# A minibinder against the ribonuclease P protein component

The starting design is an 89-residue minibinder that lays a short strand along a strand of its target, the ribonuclease P protein component from Alphaproteobacteria. All structures and binding effects described here are inferred by computation, not observed in experiments.

Target sequence: MLEVGKLKRRSEFLRVAATHNKWVTPGLILQAMRRQPESSSNSEELCRSGAIRIGFTVTKKVGNAVIRNRVKRRLRAAATEILSEYGKAEHDYVLIGRKTTLFRPYDDLKNDLKIALQRVKTDRKKASGPKRPQS

Starting binder: QTAADYFAELLDIDDAYDAALMMVEFIERRYGLRYSARNRARAGNVFLEAYYAVVFDPDGDPDSDGPFDEAEARRAAREGERFALSLPQ

Computed backbone of the complex, before any changes:
């Protein structure tokens, strides 16, 4: 099971957002960034290499602070169950909460995250096509 | 239409990266400018930061716990515009 850390600084969120690598689902938006192996701004975390890190955010239009914290709690819960199995090593992820995150059934929210993790691009591939199906 | 007015119209966009690029395009159009790729990216990053500071509530950032502040948003847009206009053509 992969170790899962947290993004805590705004700059970490901004770096992930700047990749423009995202997947939108009915209950959440997932952004992804492969960490640069050469970056050593946090050498202890990088020495553990292979760690997954995840951050949670929500727009202020979703509601007041109570509502936004509830959305974040639901996203954190889903990530706790899903990310170690379906997340990729050496990636930083951000989950963006939506208004629908609040009321979407929890099992559907987990499935959204699972699908998003499987669909979001990895930045290592330029245009590695799928293998051609054989007849 | 001012940069602050346009920024306020973009606050419902879920993708801050796209909103930031739209702000850069607005500046280019409004002032008859054409940025190099490098300066386009620099201007875009300022608006990306503005969106995160004003629009998003990232977990673990106590500075973002407050409510949406439209005056703050308009001030951030004007500051971003000023920065973008300072860049070489």

Binder Val55, Asp57 and Asp59 form backbone hydrogen bonds with target Lys60, Val58 and Phe56. The binder's third helix covers target Phe13 and Leu14, while its aspartates meet surrounding lysines and arginines. Each mutant alters the best binder so far, the incumbent, and is compared with it.

## The strand and its adjoining loop

Mutation p.Asp57Trp replaces an aspartate that pairs with the backbone of target Val58 and forms salt bridges with target Arg68 and Lys72. Predicted affinity decreases, and the starting design stays. The mutant cannot be placed reliably on the target, plausibly because a bulky, neutral ring cannot substitute for a carboxylate between two positive charges.

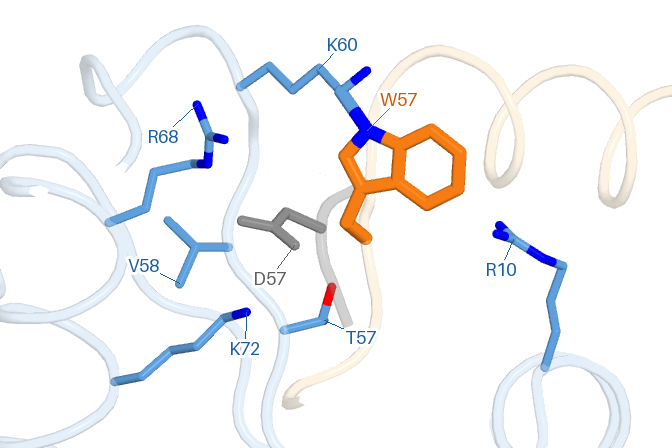
Mutation p.Asp57Trp, with the old side chain gray, the new one orange, and target residues including Val58, Arg68 and Lys72 blue. These views use one predicted model apiece and draw its polar contacts as dashes; the discussion ignores those that don't recur across predictions.

Next door, p.Pro58Val changes a residue resting on target Phe13. Its predicted effect is to strengthen binding, and this mutant becomes the incumbent. Valine reaches both Phe13 and Thr57 of the target, and binder Asp59 gains a salt bridge to target Lys72, although some neighboring contacts lapse. Valine's preference for extended strands may contribute.

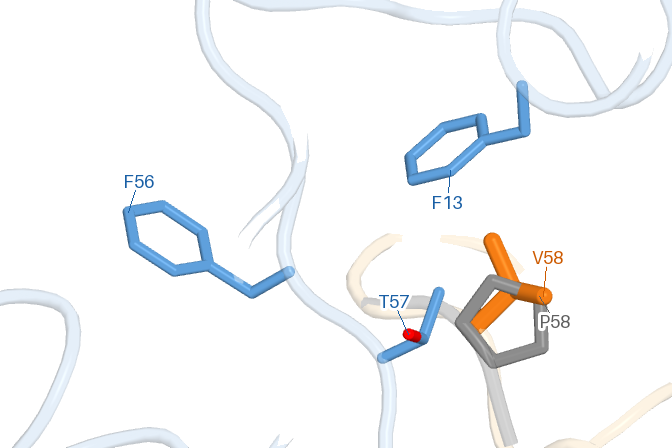
Mutation p.Pro58Val beside target Phe13, Phe56 and Thr57.

In the loop, p.Ser64Thr enlarges a serine that only grazes target Lys60 and Arg68. Put simply, the binder is expected to stick as before, so serine stays. Threonine is similarly peripheral, brushing target Arg10 and Lys60.

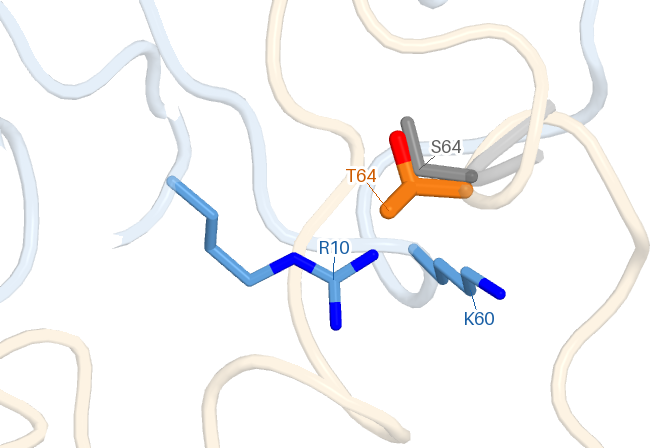
Mutation p.Ser64Thr near target Arg10 and Lys60.

## Helices 2 and 3 and the entry to the strand

Mutation p.Tyr17Trp exchanges a helix 2 ring lying against target Ala17, Ala18 and His20. Computed affinity is maintained, and the incumbent stands. Tryptophan concentrates on target His20, adding a hydrogen bond that may offset the lost alanine contacts.

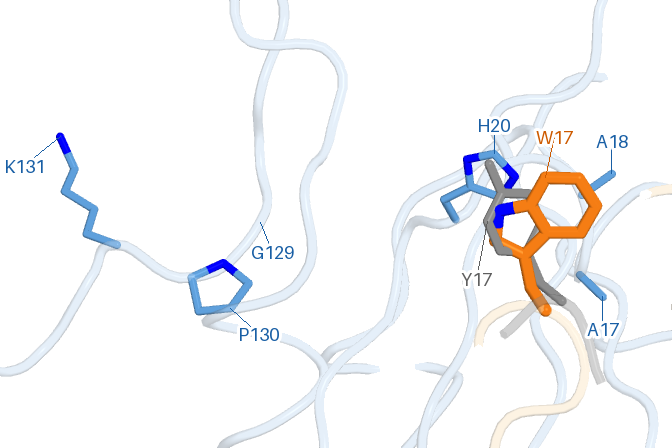
Mutation p.Tyr17Trp with target Ala17, Ala18 and His20.

On helix 3, p.Glu49Asp shortens a side chain that leans on target Leu14. The change leaves predicted binding much as it is and is not kept. Aspartate scarcely reaches target Arg10 and Leu14, suggesting that the original contact contributes little.

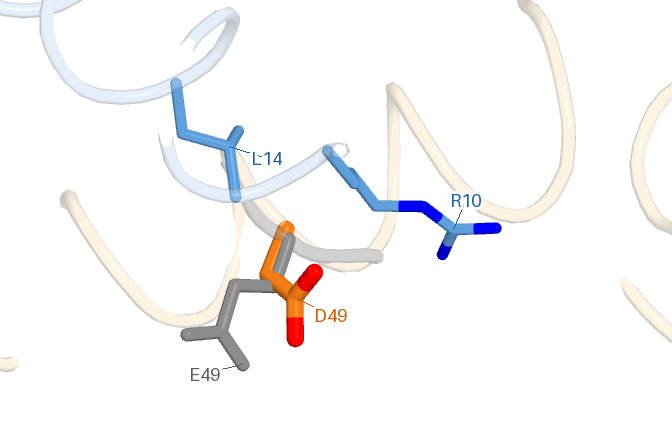
Mutation p.Glu49Asp near target Arg10 and Leu14.

Mutation p.Glu49Arg reverses the charge at that same contact. The binder is expected to hold about as tightly, and glutamate remains. Arginine also lies against target Leu14, and binder Phe56 regains a contact with target Thr57. Charge seems unimportant here.

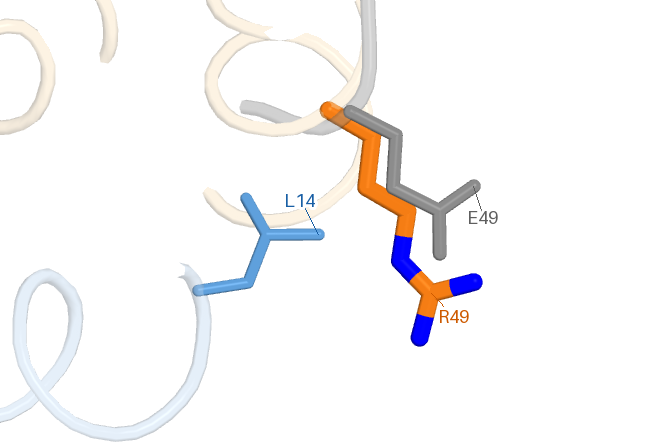
Mutation p.Glu49Arg beside target Leu14.

Where the strand begins, p.Phe56Met replaces a ring touching target Thr59. Predicted affinity increases greatly, giving a new incumbent. Methionine lies along target Thr57, Val58 and Thr59, and binder Asp57 gains a backbone hydrogen bond to target Thr57, amid other gains and losses. A flexible chain probably follows this surface better than a rigid ring.

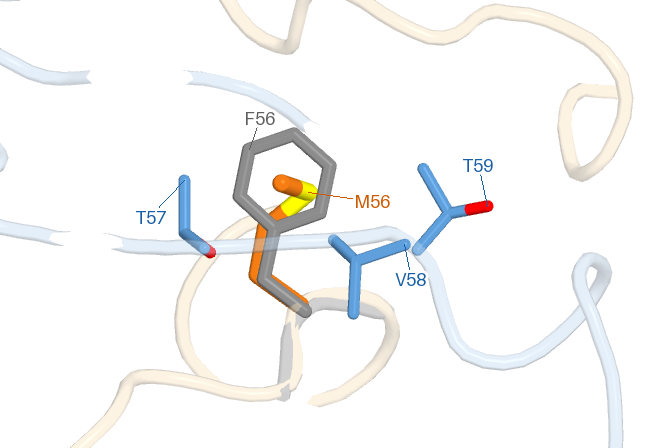
Mutation p.Phe56Met with target Thr57, Val58 and Thr59.

Back on helix 2, p.Leu21Ile alters a leucine that skims target Lys131 and Pro133. This leaves modelled binding essentially unchanged, so leucine stays. Isoleucine likewise makes only glancing contact with the target's tail, while binder Met56 loses touch with target Val58.

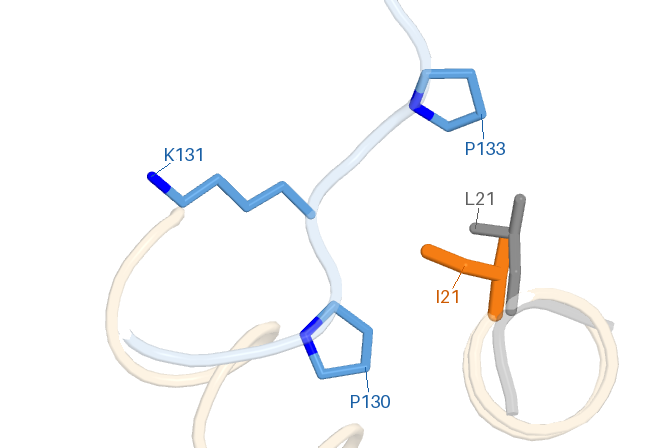
Mutation p.Leu21Ile near target Pro130, Lys131 and Pro133.

## Helix 1 and the polar rim

Mutation p.Ala8Val enlarges a helix 1 residue with no lasting target contact. It makes the binder stick more tightly in the prediction and is carried forward. Valine has no persistent partner either, although binder Asp14 and Asp57 now settle against target Arg98 and Lys72, respectively. The effect may be indirect, since the residue's own contacts do not explain it.

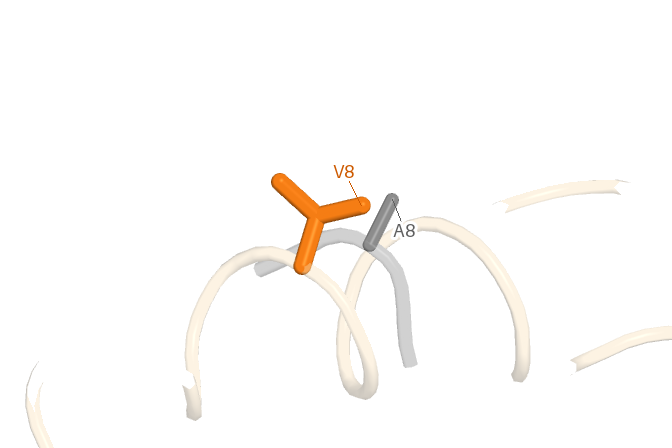
Mutation p.Ala8Val, with no target residue close enough to draw.

Mutation p.Ser64Gly removes a side chain now at the fringe of target Arg10, Lys60 and Arg68. Predicted affinity is maintained, and the incumbent stays. Glycine remains marginal; binder Tyr52 gains a contact with target Ala17, while binder Asp57 packs less against target Lys72. As with threonine, position 64 appears tolerant.

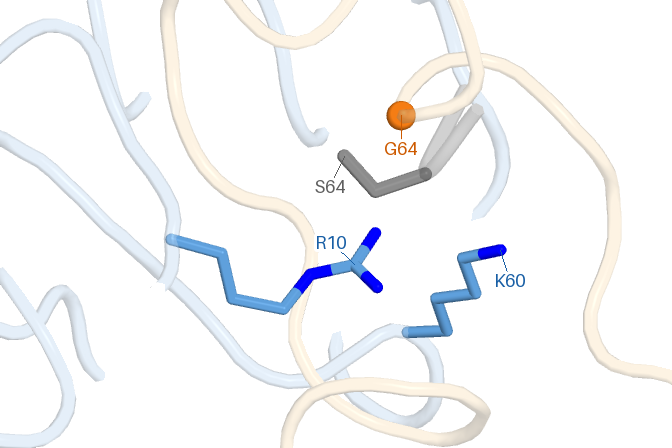
Mutation p.Ser64Gly near target Arg10 and Lys60.

Mutation p.Asp15Gln neutralizes a loop residue that forms a salt bridge with target Lys22, hydrogen-bonds to target Gln31 and touches target Ile96. Its computed effect is to weaken binding sharply, and aspartate is retained. Glutamine hydrogen-bonds to target Lys22 and rests on target Ile29, apparently a poor exchange for the charged pair.

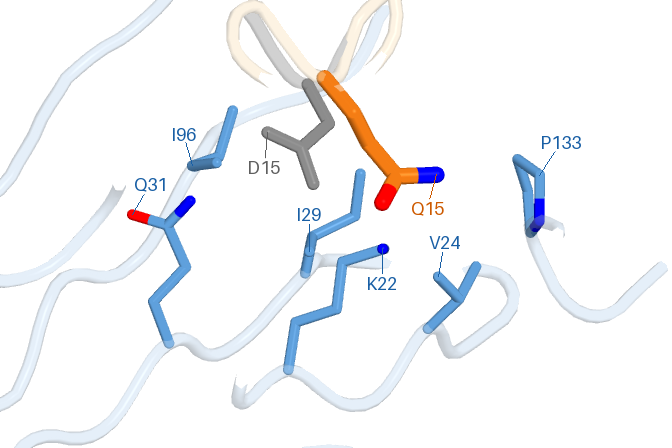
Mutation p.Asp15Gln among target Lys22, Ile29, Gln31 and Ile96.

Mutation p.Asp18Lys reverses the other charge paired with target Lys22. The binder is expected to stick far less tightly, and the mutant is set aside. The new lysine finds no stable partner, and binder Asp15 loses its contacts with target Gln31 and Ile96. Repulsion from target Lys22 probably unsettles the patch.

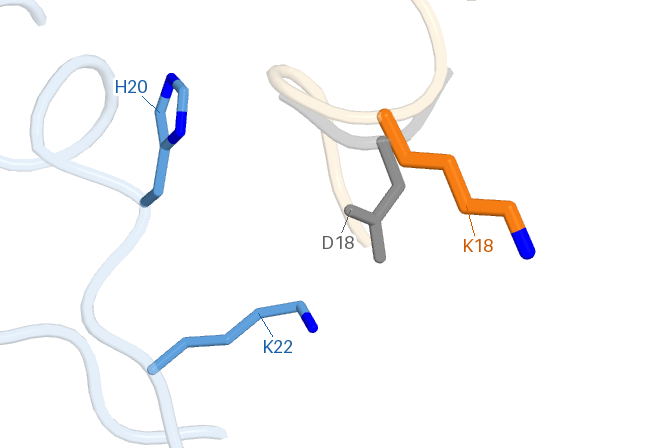
Mutation p.Asp18Lys near target His20 and Lys22.

Mutation p.Leu11Gly strips away a helix 1 side chain lying on target Lys61. Predicted affinity increases, and this mutant becomes the incumbent. Backbone hydrogen bonds now link binder Gly11 to target Thr59 and binder Val8 to target Lys61, which binder Phe68 also touches. Glycine usually destabilizes helices, but here it may permit a closer approach.

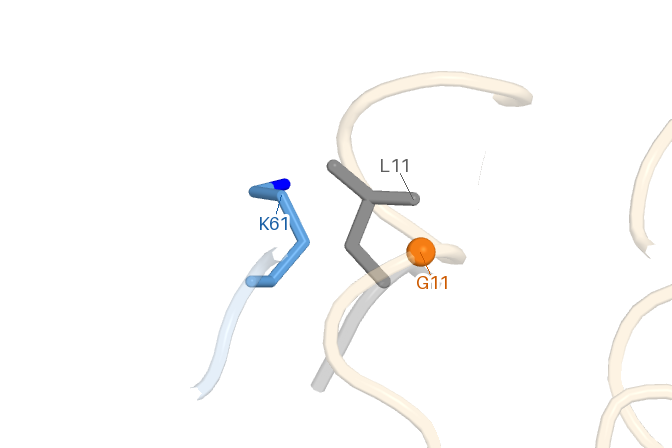
Mutation p.Leu11Gly beside target Lys61.

## Helix 3 against the target helix

Mutation p.Tyr52Asp replaces a ring spanning target Arg10, Phe13 and Leu14. The change greatly weakens predicted binding, so tyrosine stays. No dependable bound arrangement emerges. A short carboxylate presumably cannot cover this largely hydrophobic surface and is costly to remove from water.

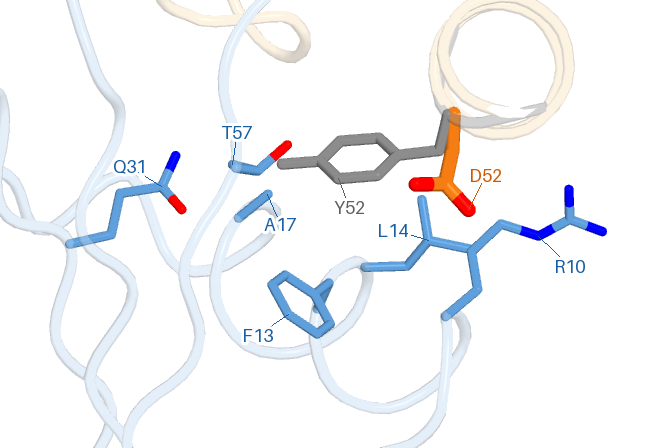
Mutation p.Tyr52Asp laid onto the earlier design's pose, with target Arg10, Phe13 and Leu14.

One turn away, p.Leu48Trp enlarges a residue touching target Leu14. Put simply, the modelled grip is about the same, and leucine remains. Tryptophan spreads over target Arg10, Phe13 and Leu14, but binder Glu49 and Tyr52 lose their contact with that leucine, so gains and losses may cancel.

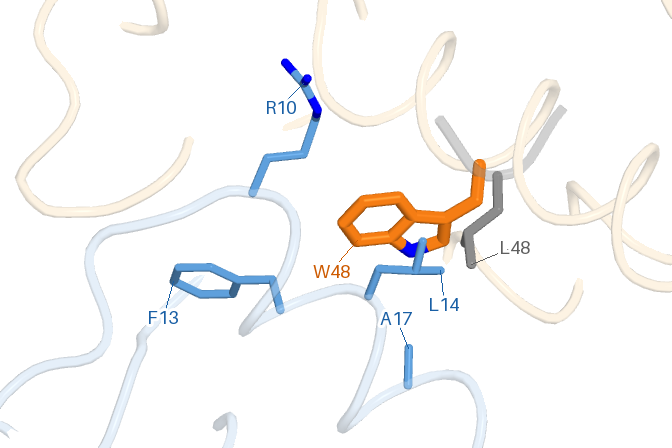
Mutation p.Leu48Trp with target Arg10, Phe13, Leu14 and Ala17.

## Helix 1 and its adjoining loop

Mutation p.Asp14Pro replaces a loop aspartate that forms a salt bridge with target Arg98. Computed affinity is maintained, and the incumbent stands. Proline sits against target Ile29, and this nonpolar contact may compensate for losing both that bridge and the one between binder Asp12 and target Lys61.

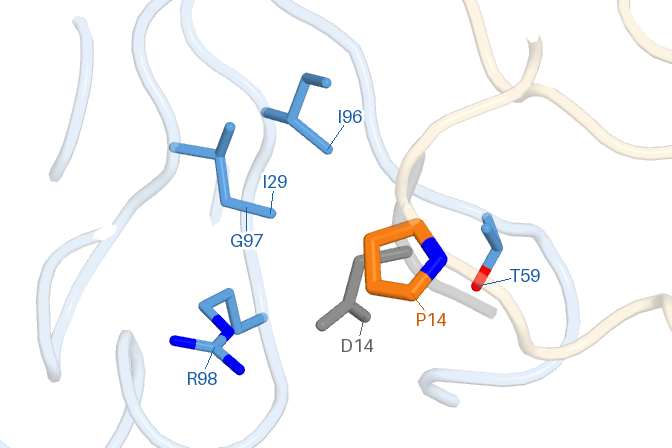
Mutation p.Asp14Pro among target Ile29, Ile96 and Arg98.

Mutation p.Gly11Trp adds a large ring where the binder backbone hydrogen-bonds to target Thr59. Its predicted effect is to weaken binding, so glycine is kept. Tryptophan lies on target Lys60 and Lys61, but the backbone bonds from binder positions 8 and 11 disappear, as does the salt bridge from binder Asp12. Like leucine, it probably holds the helix away.

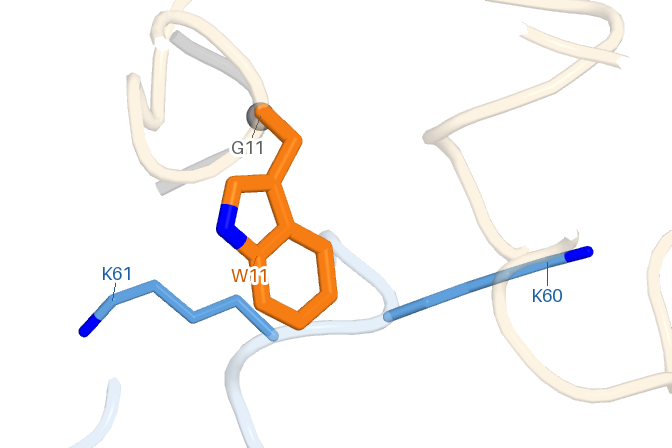
Mutation p.Gly11Trp beside target Lys60 and Lys61.

## The whole interface

The best design carries p.Ala8Val/p.Leu11Gly/p.Phe56Met/p.Pro58Val. Its predicted binding is far better than that of the starting design, and its interface is modelled with confidence.

Final binder: QTAADYFVELGDIDDAYDAALMMVEFIERRYGLRYSARNRARAGNVFLEAYYAVVMDVDGDPDSDGPFDEAEARRAAREGERFALSLPQ

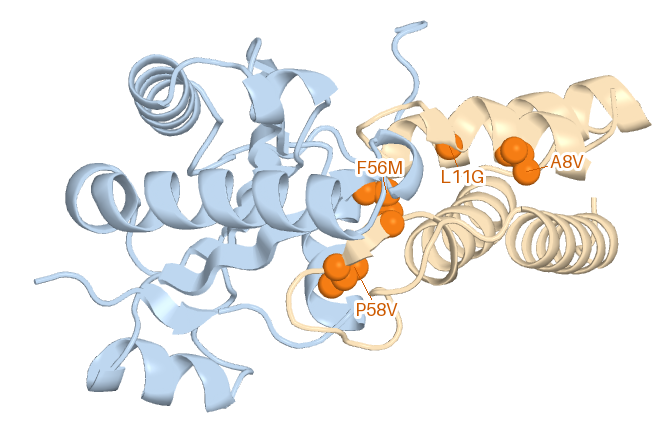
The final complex, with the target pale blue, the binder pale orange, and side chains that differ from the start as orange spheres.

The predictions favor a binder strand paired with the target's backbone, with flexible methionine at position 56 and β-branched valine at 58. They favor acids at binder positions 15 and 18 facing target Lys22, and at 57 facing target Arg68 and Lys72. Binder position 52 is best left as an aromatic cover for target Phe13 and Leu14, while helix 1 fares best with glycine at 11 and, for less clear reasons, valine at 8.

Binder positions 14, 17, 21, 48, 49 and 64 tolerate the substitutions tried without clear predicted gain. The changes to avoid are neutralizing or reversing the three key acids, trading the ring at 52 for a small charged group, and placing bulk at 11.